Side-chain swaps in a nanobody against an EthD domain-containing protein

The target is an EthD domain-containing protein from Hypocreales.

Target sequence: MAQVLIVYPSGPSFDLDYYLKKHMPLVSETWTSHGLLSWDVLTFQADAPYQVQATLYWESLEAFEKAAGQEGTAKIFADIPNYTTAQAVILKGKVVGKKSD

Starting nanobody, numbered sequentially like the target: EVQLVESGGGLVQAGGSLRLSCAASGFTFSSYNMDWYRQAPGKQRVVVASISSSGVINYSNSVKGRFTISRDNAKNTVYLQMNSLKPEDTAVYYCAAWSVDSLPSGNFFYWGQGTQVTVSS

This is the structural model for those sequences.
């Protein structure tokens, strides 16, 4: 199981309503059949260096990299200007431990 | 500093041709996928052509057979040859660069500033 974090720096405007109601459903529509399991979105406290994070839960990093190479991914990237000009930072990770009880 | 600088836009009559260029700097160009997008007034930005880091090319149906994307990794440049232009091709054209497999962290997607293409009837 892998996590891909998309983190938006503070400063630029960010339309959170559009992101949650339009962008993230587009992400699900595009990638769920390619190994995207789930996602969540969080905001940070005022004055944090980052304003929004999406966490994408993937079957594996390989699945994410294959999905990102699909033709449909261009629609995801083309939608970004509709909610922000912030330059996202991507972090790709594997879960190496967790507590479930 | 990452830069993507488009050029080659302008005013052209229907049936004409233009060649767009996008000069890239500040990242390992050969490792990135390169796209051309366009945005007509009041419309969403859409992809028209793509060329992967390994050379795989895709076109939207609206431009297939008329537009040709190419890249020159030695010059860090991607091109869009636009033939048989139509008034509906009028838009701002944007270069984009992206990669998901070259960095454990960092920005995975960059936009250019755009170049205007106007096709008169």
């Amino acid at each position: 199981m892998a996590q891909v974090l998309i983190v938006y720096p503070s400063g630029p405007s960010f339309d959170l309503d559009y992101y949650l109601k339009k962008h993230m459903p587009l992400v699900s529509e595009t990638w769920t059949s390619h190994g995207l399991l789930s996602w969540d979105v969080l905001t940070f406290q005022a004055d944090a260096p980052y304003q929004v994070q999406a966490t994408l839960y993937w079957e594996s990093l390989e699945a994410f990299e294959k999905a990102a190479g699909q033709e449909g991914t261009a629609k995801i990237f083309a939608d970004i200007p509709n909610y922000t000009t912030a330059q996202a930072v991507i972090l790709k990770g594997k879960v190496v431990g967790k507590k479930s009880d | 500093e990452v830069q993507l600088v488009e050029s080659g836009g302008g005013l052209v009559q229907a049936g004409g041709s233009l060649r767009l260029s996008c000069a890239a700097s500040g990242f390992t160009f050969s490792s990135y996928n390169m796209d051309w997008y366009r945005q007509a007034p009041g419309k969403q930005r859409v992809v028209v052509a793509s060329i992967s880091s390994s050379g795989v090319i895709n076109y939207s149906n609206s431009v297939k057979g008329r537009f040709t994307i190419s890249r020159d990794n030695a010059k860090n440049t991607v091109y869009l040859q636009m033939n048989s232009l139509k008034p509906e091709d009028t838009a701002v054209y944007y270069c984009a660069a992206w990669s998901v497999d070259s960095l454990p962290s960092g920005n995975f997607f960059y936009w250019g500033q755009g170049t205007q293409v106007t096709v008169s009837s």

All structures and binding outcomes here are computed predictions rather than measurements.

1. F109L changes a residue in the binder's third complementarity-determining loop (CDR3), where phenylalanine rests against F77 on a target helix. The predicted binding verdict is favorable. L109 keeps that contact, although the binder's framework W111 loses target P81. A ring appears unnecessary here, and the smaller leucine may fit more easily. This design becomes the parent sequence, the best so far, on which further swaps are made.

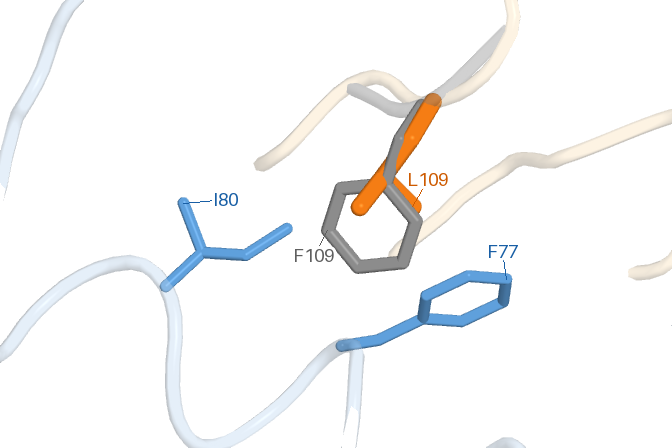
F109L beside target F77 and I80, with the old side chain gray, the new one orange and target residues blue. Throughout, dashed lines are the polar contacts of just the one model drawn; a bond that most other predictions lack is treated as absent in the text.

2. W98F shrinks a CDR3 ring system that lies against target A68 and F77. Predicted engagement of the target wanes, and the parent sequence stands. F98 still meets F77 but loses A68, suggesting that a single ring cannot span the helical surface that tryptophan covers.

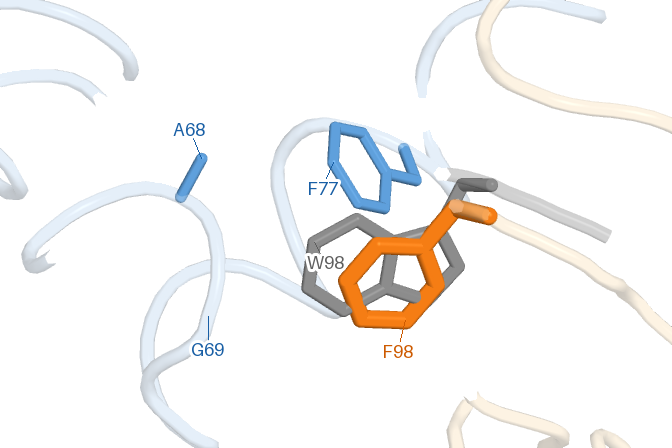
W98F with target A68, G69 and F77.

3. S105F/L109I alters two CDR3 residues, a serine that grazes target L91 and the leucine on target F77. For this binder, the pair is predicted to hinder binding and is dropped. F105 lies against target V89 and L91, while I109 keeps F77. The contacts do not explain the decline, and neither swap can be blamed alone.

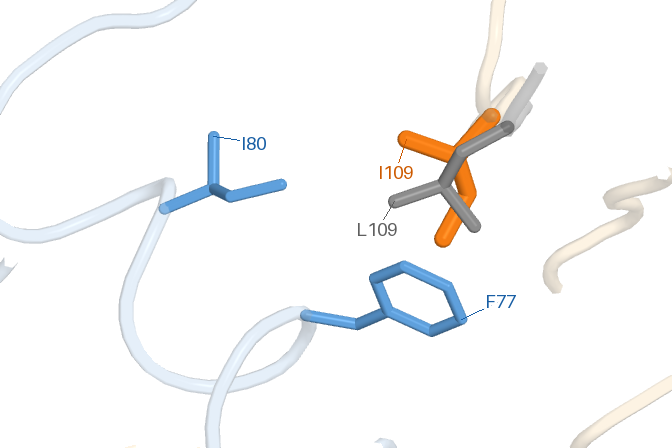
L109I with target F77 and I80.

4. D101W replaces a CDR3 aspartate that sits near the like charge of target E65. Carrying it, the binder is predicted to bind far worse than the parent sequence, which is retained. No reliable bound arrangement emerges. Removing a repulsion might be expected to help, but this version of the loop may not accommodate so large a replacement.

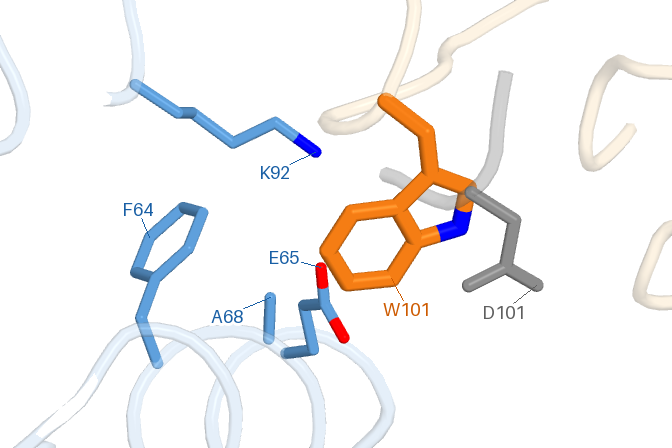
D101W with target F64, E65, A68 and K92.

5. W98F/V100I changes the tryptophan on target A68 and F77, along with a CDR3 valine that contacts target F64, E65 and A68 and hydrogen-bonds through its backbone to target K92. Following these swaps, the binder is expected to bind less tightly, and neither is kept. F98 again loses A68, while I100 loses F64 but holds its other contacts. Binder D101 no longer sits near E65, yet that relief appears insufficient. Since W98F is unfavorable alone, the isoleucine's share is unclear.

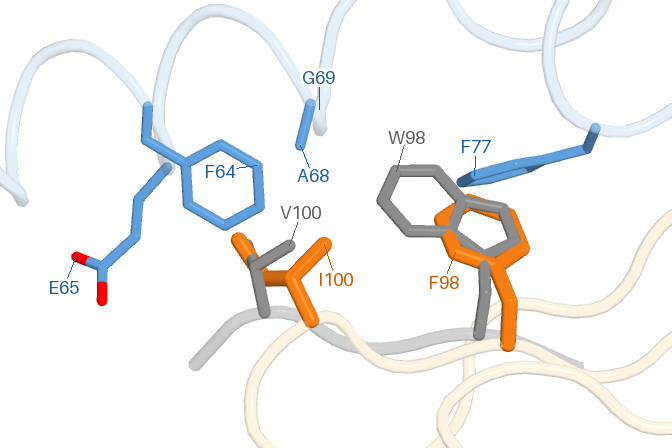
W98F/V100I with target F64, E65, A68 and F77.

6. V100Y puts a large aromatic in place of the valine that meets target F64, E65 and A68. The computed verdict on this swap is unfavorable, so valine stays. Y100 preserves those contacts and the backbone bond to target K92, while binder Y110 and W111 gain target Q87 and P81, respectively. The contacts offer no explanation, though the ring may strain a site better sized for valine.

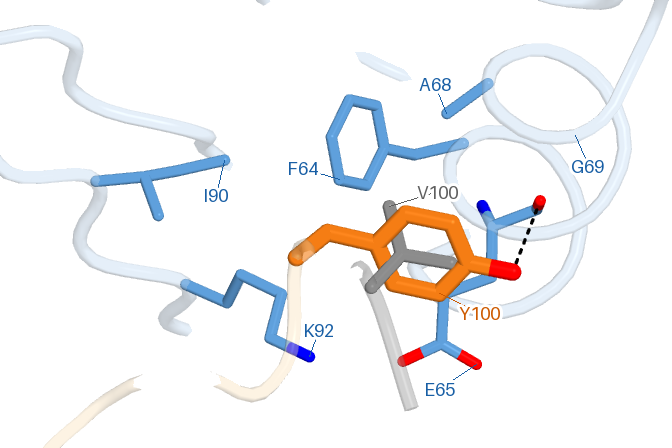
V100Y with target F64, E65, A68, I90 and K92.

7. V100K/S105I places a positive charge at the valine touching target F64, E65 and A68, and enlarges the serine that brushes target L91. Modelled engagement weakens, and the pair is set aside. K100 keeps only E65 and the backbone bond to target K92, and I105 finds no lasting partner. Proximity to an acidic residue may not repay the lost nonpolar packing, although the two swaps are not separated.

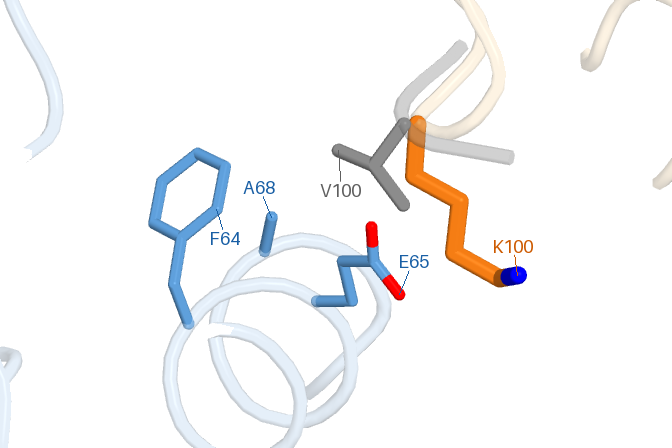
V100K with target F64, E65 and A68.

8. W98G/P104R removes the side chain covering target A68 and F77 and replaces a CDR3 proline that lightly touches target I90. Together the swaps are predicted to hinder binding severely, and both are discarded. The binder cannot be placed with confidence. Losing a broad packing surface and loosening the loop, by adding glycine and removing proline, could both contribute.

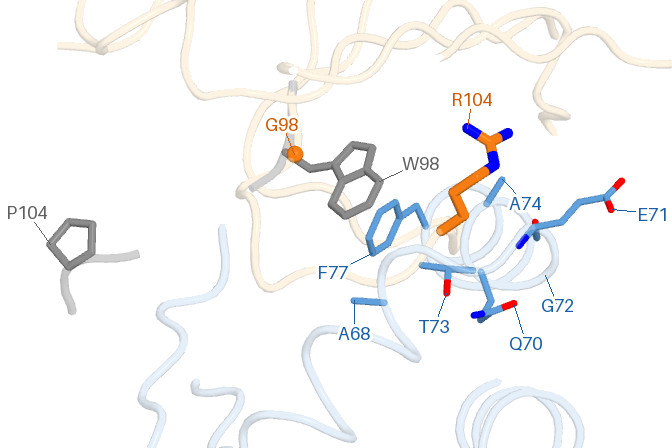
W98G/P104R laid onto the parent sequence's pose, with target A68, A74 and F77.

9. W98Y offers a phenol ring in place of the tryptophan against target A68 and F77. With it, the binder is computed to bind worse than the parent sequence, so tryptophan remains. The pose is too uncertain to assign contacts. Taken with W98F, the result suggests that tryptophan's size or shape matters beyond aromatic character alone.

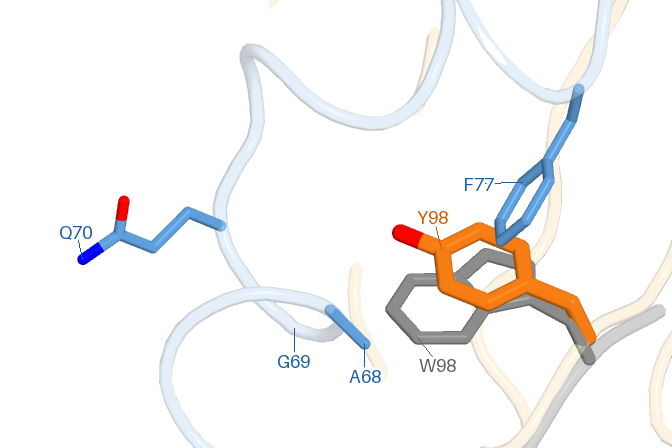
W98Y with target A68, G69, Q70 and F77.

10. N107I exchanges a polar CDR3 residue, only just in contact with target A88, for a branched nonpolar one. After this swap, the binder is predicted to bind much more tightly. I107 settles against Q87 in a target loop, as does binder Y110. Isoleucine may cover the nonpolar stem of the glutamine, and its branching may steady the binder's backbone. N107I joins the parent sequence.

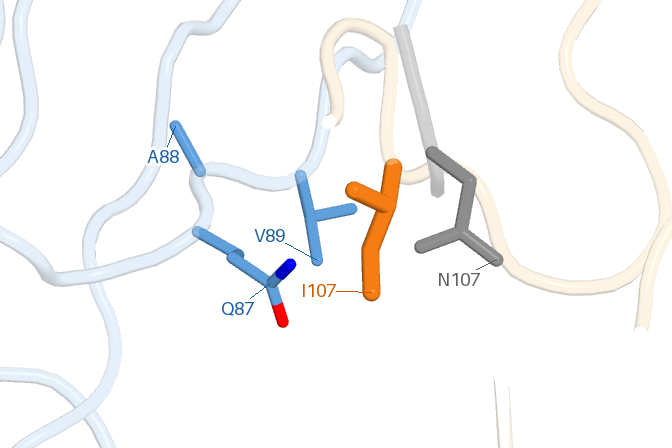
N107I with target Q87, A88 and V89.

11. I107N/F108L restores asparagine at the position on target Q87 and shrinks the CDR3 phenylalanine that contacts target F77, A88 and I90. The predicted verdict is strongly unfavorable, and the parent sequence stands. N107 hydrogen-bonds to the Q87 backbone, L108 loses A88, and binder W111 loses target F77 and A78. Undoing N107I could account for much of the decline, so the cost of F108L is unresolved.

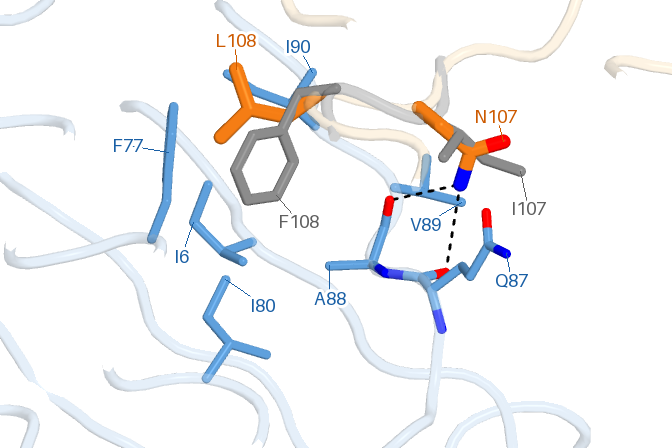
I107N/F108L with target F77, Q87, A88 and I90.

12. I107E/L109F puts a charge at the isoleucine on target Q87 and returns the leucine on target F77 to phenylalanine. Predicted engagement falls sharply, and neither swap is retained. There is no dependable pose to inspect. Both swaps remove residues that earlier proved favorable, and partly burying a carboxylate may add a further cost.

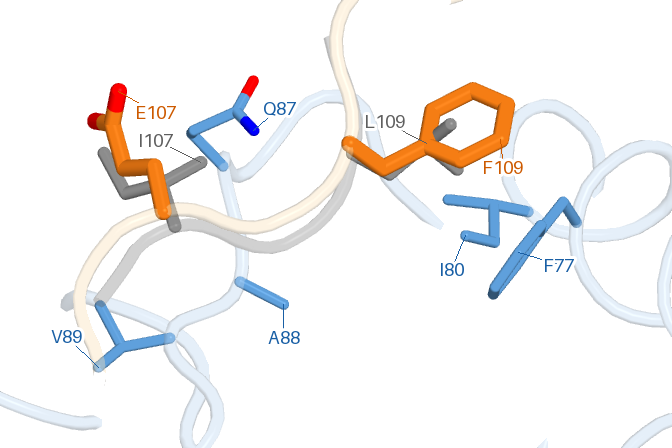
I107E/L109F with target F77, I80, Q87 and A88.

13. D101W/L103T replaces the aspartate, which now forms a salt bridge with target K92 while still near target E65, and a CDR3 leucine with no stable target contact. For this binder, the combination is predicted to help binding. W101 lies against target E65 and G69, and T103 grazes target I90. Binder V100 gains target A68 and I90, and binder F108 gains target I6, while binder W98 and Y110 lose target A68 and Q87, respectively. D101W fares very poorly in design 4, so its value seems to depend on context: T103, I107 or both may let the loop accommodate the ring. Both swaps enter the parent sequence.

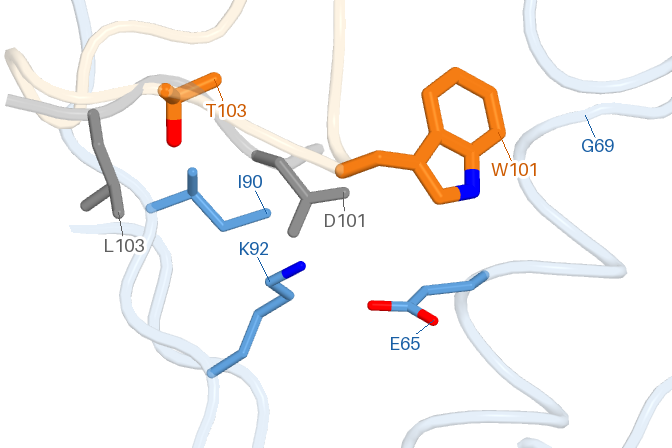
D101W/L103T with target E65, G69, I90 and K92.

14. V100A/L109F trims the valine now touching target F64, A68 and I90 and enlarges the leucine on target F77. Carrying both, the binder is expected to bind far worse than the parent sequence, which is kept. The modelled placement is unreliable. Alanine may leave a gap between the target's helix and strand, but the reversal of F109L could also contribute.

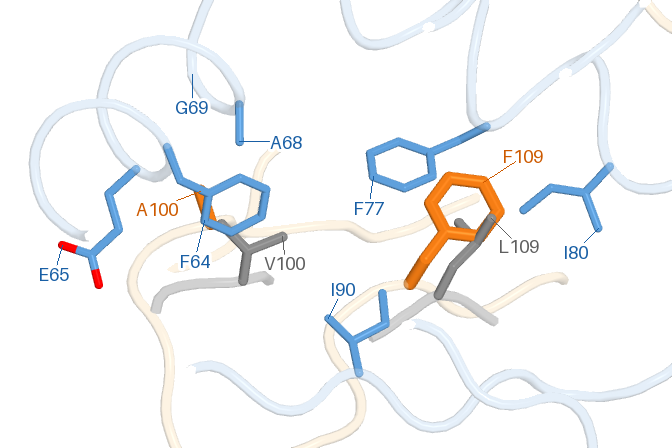
V100A/L109F with target F64, A68, F77 and I90.

15. W98F/F108L reduces two binder aromatics, the first on target F77 and the second on target I6, F77, A88 and I90. Following these swaps, predicted binding is much less tight, and both are rejected. Each new residue keeps those partners, and L108 adds a backbone-to-backbone hydrogen bond with A88. However, framework Y37 and W111 of the binder lose target A74 and F77, respectively. Smaller side chains may reach the same neighbors while filling the space less well.

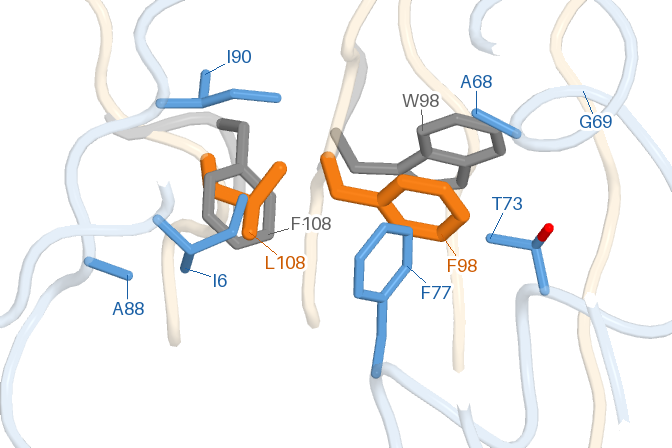
W98F/F108L with target I6, F77, A88 and I90.

16. S99N/S102V changes two CDR3 serines, neither in sustained contact with the target. Looking at the pair, the predicted verdict is favorable. The new side chains also lack steady contacts, but binder W101 gains a hydrogen bond to the backbone of target E65. Binder W111 gains target P81, while binder V100 loses target A68. The benefit is probably indirect, through loop shape, and cannot be assigned to either swap. Both are carried forward.

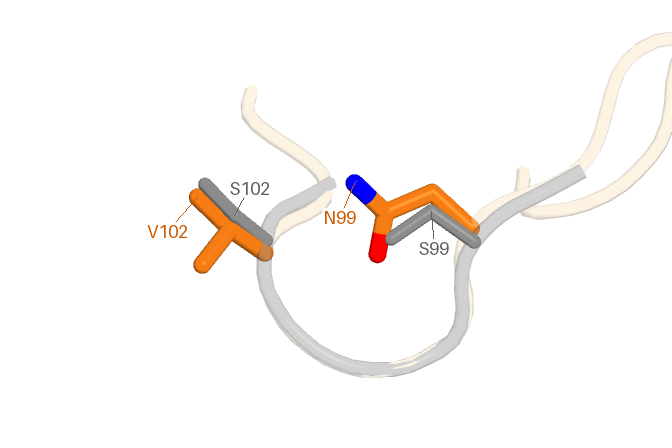
S99N/S102V, with no target residue close enough to be drawn.

17. F108M/Y110F replaces the ring nestled among target I6, F77, A88, V89 and I90, and removes the hydroxyl from a CDR3 tyrosine that skims target Q87. Computed engagement drops steeply, leaving the parent sequence in place. M108 retains only F77 and I90, and F110 still skims Q87. Binder W98 and V100 regain target A68, and V100 also meets target E65, but binder W101 loses its bond to the E65 backbone and its contact with target G69. Framework Q44 of the binder loses a hydrogen bond to target N82. Flexible methionine may be a poor substitute for a flat ring, though Y110F could share the cost.

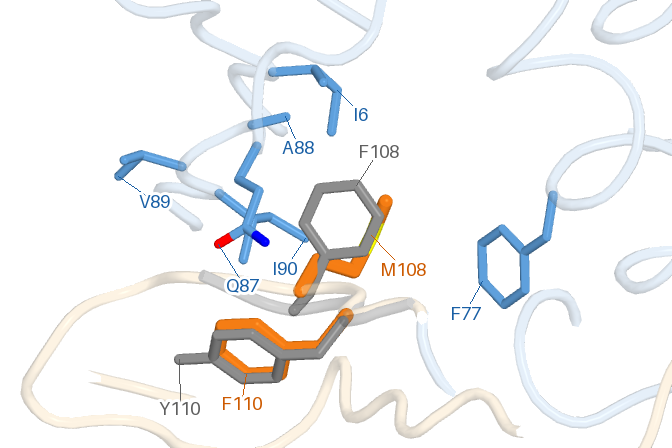
F108M/Y110F with target I6, F77, Q87, A88, V89 and I90.

The best design overall is design 16, which carries S99N/D101W/S102V/L103T/N107I/F109L. It has a confidently modelled interface and is predicted to bind far better than the starting nanobody.

Final sequence: EVQLVESGGGLVQAGGSLRLSCAASGFTFSSYNMDWYRQAPGKQRVVVASISSSGVINYSNSVKGRFTISRDNAKNTVYLQMNSLKPEDTAVYYCAAWNVWVTPSGIFLYWGQGTQVTVSS

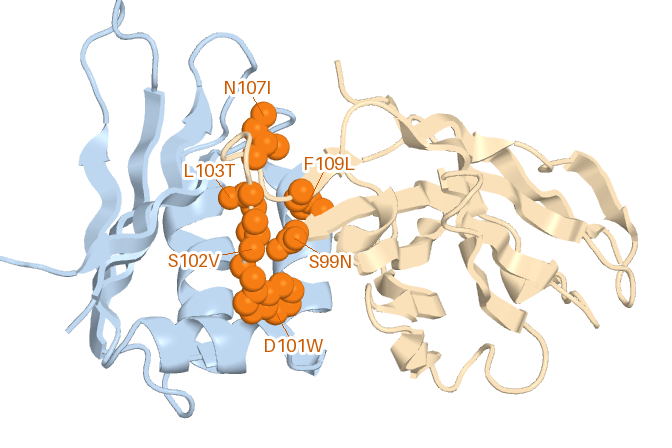
The final complex, with the target pale blue, the binder pale orange and side chains that differ from the start as orange spheres.

The predictions favor a largely nonpolar CDR3 that bridges the target's helices and strands. Binder W98, F108 and L109 gather around target F77, with F108 also reaching target I6 and A88 through I90. Tryptophan is preferred at 98 and leucine at 109, and every design lacking F108 fares far worse, though always alongside another swap. Compact V100 suits target F64 and I90, and branched I107 suits target Q87. Backbone hydrogen bonds join binder V100 and W101 to target K92, and binder G106 to target I90. The binder's framework Y37, Q44, R45, V47 and W111, never varied here, meet the target helix from A74 to N82.

Tryptophan at binder position 101 is favored only in the company of T103 and I107, and N99 with V102 appears to help without steady contact. The predictions discourage shrinking the aromatics at 98 and 108 or enlarging V100, and the paired swaps that put charge at 100 or 107 also fare poorly. They favor side chains sized to their sites, since added contacts alone do not ensure better predicted binding.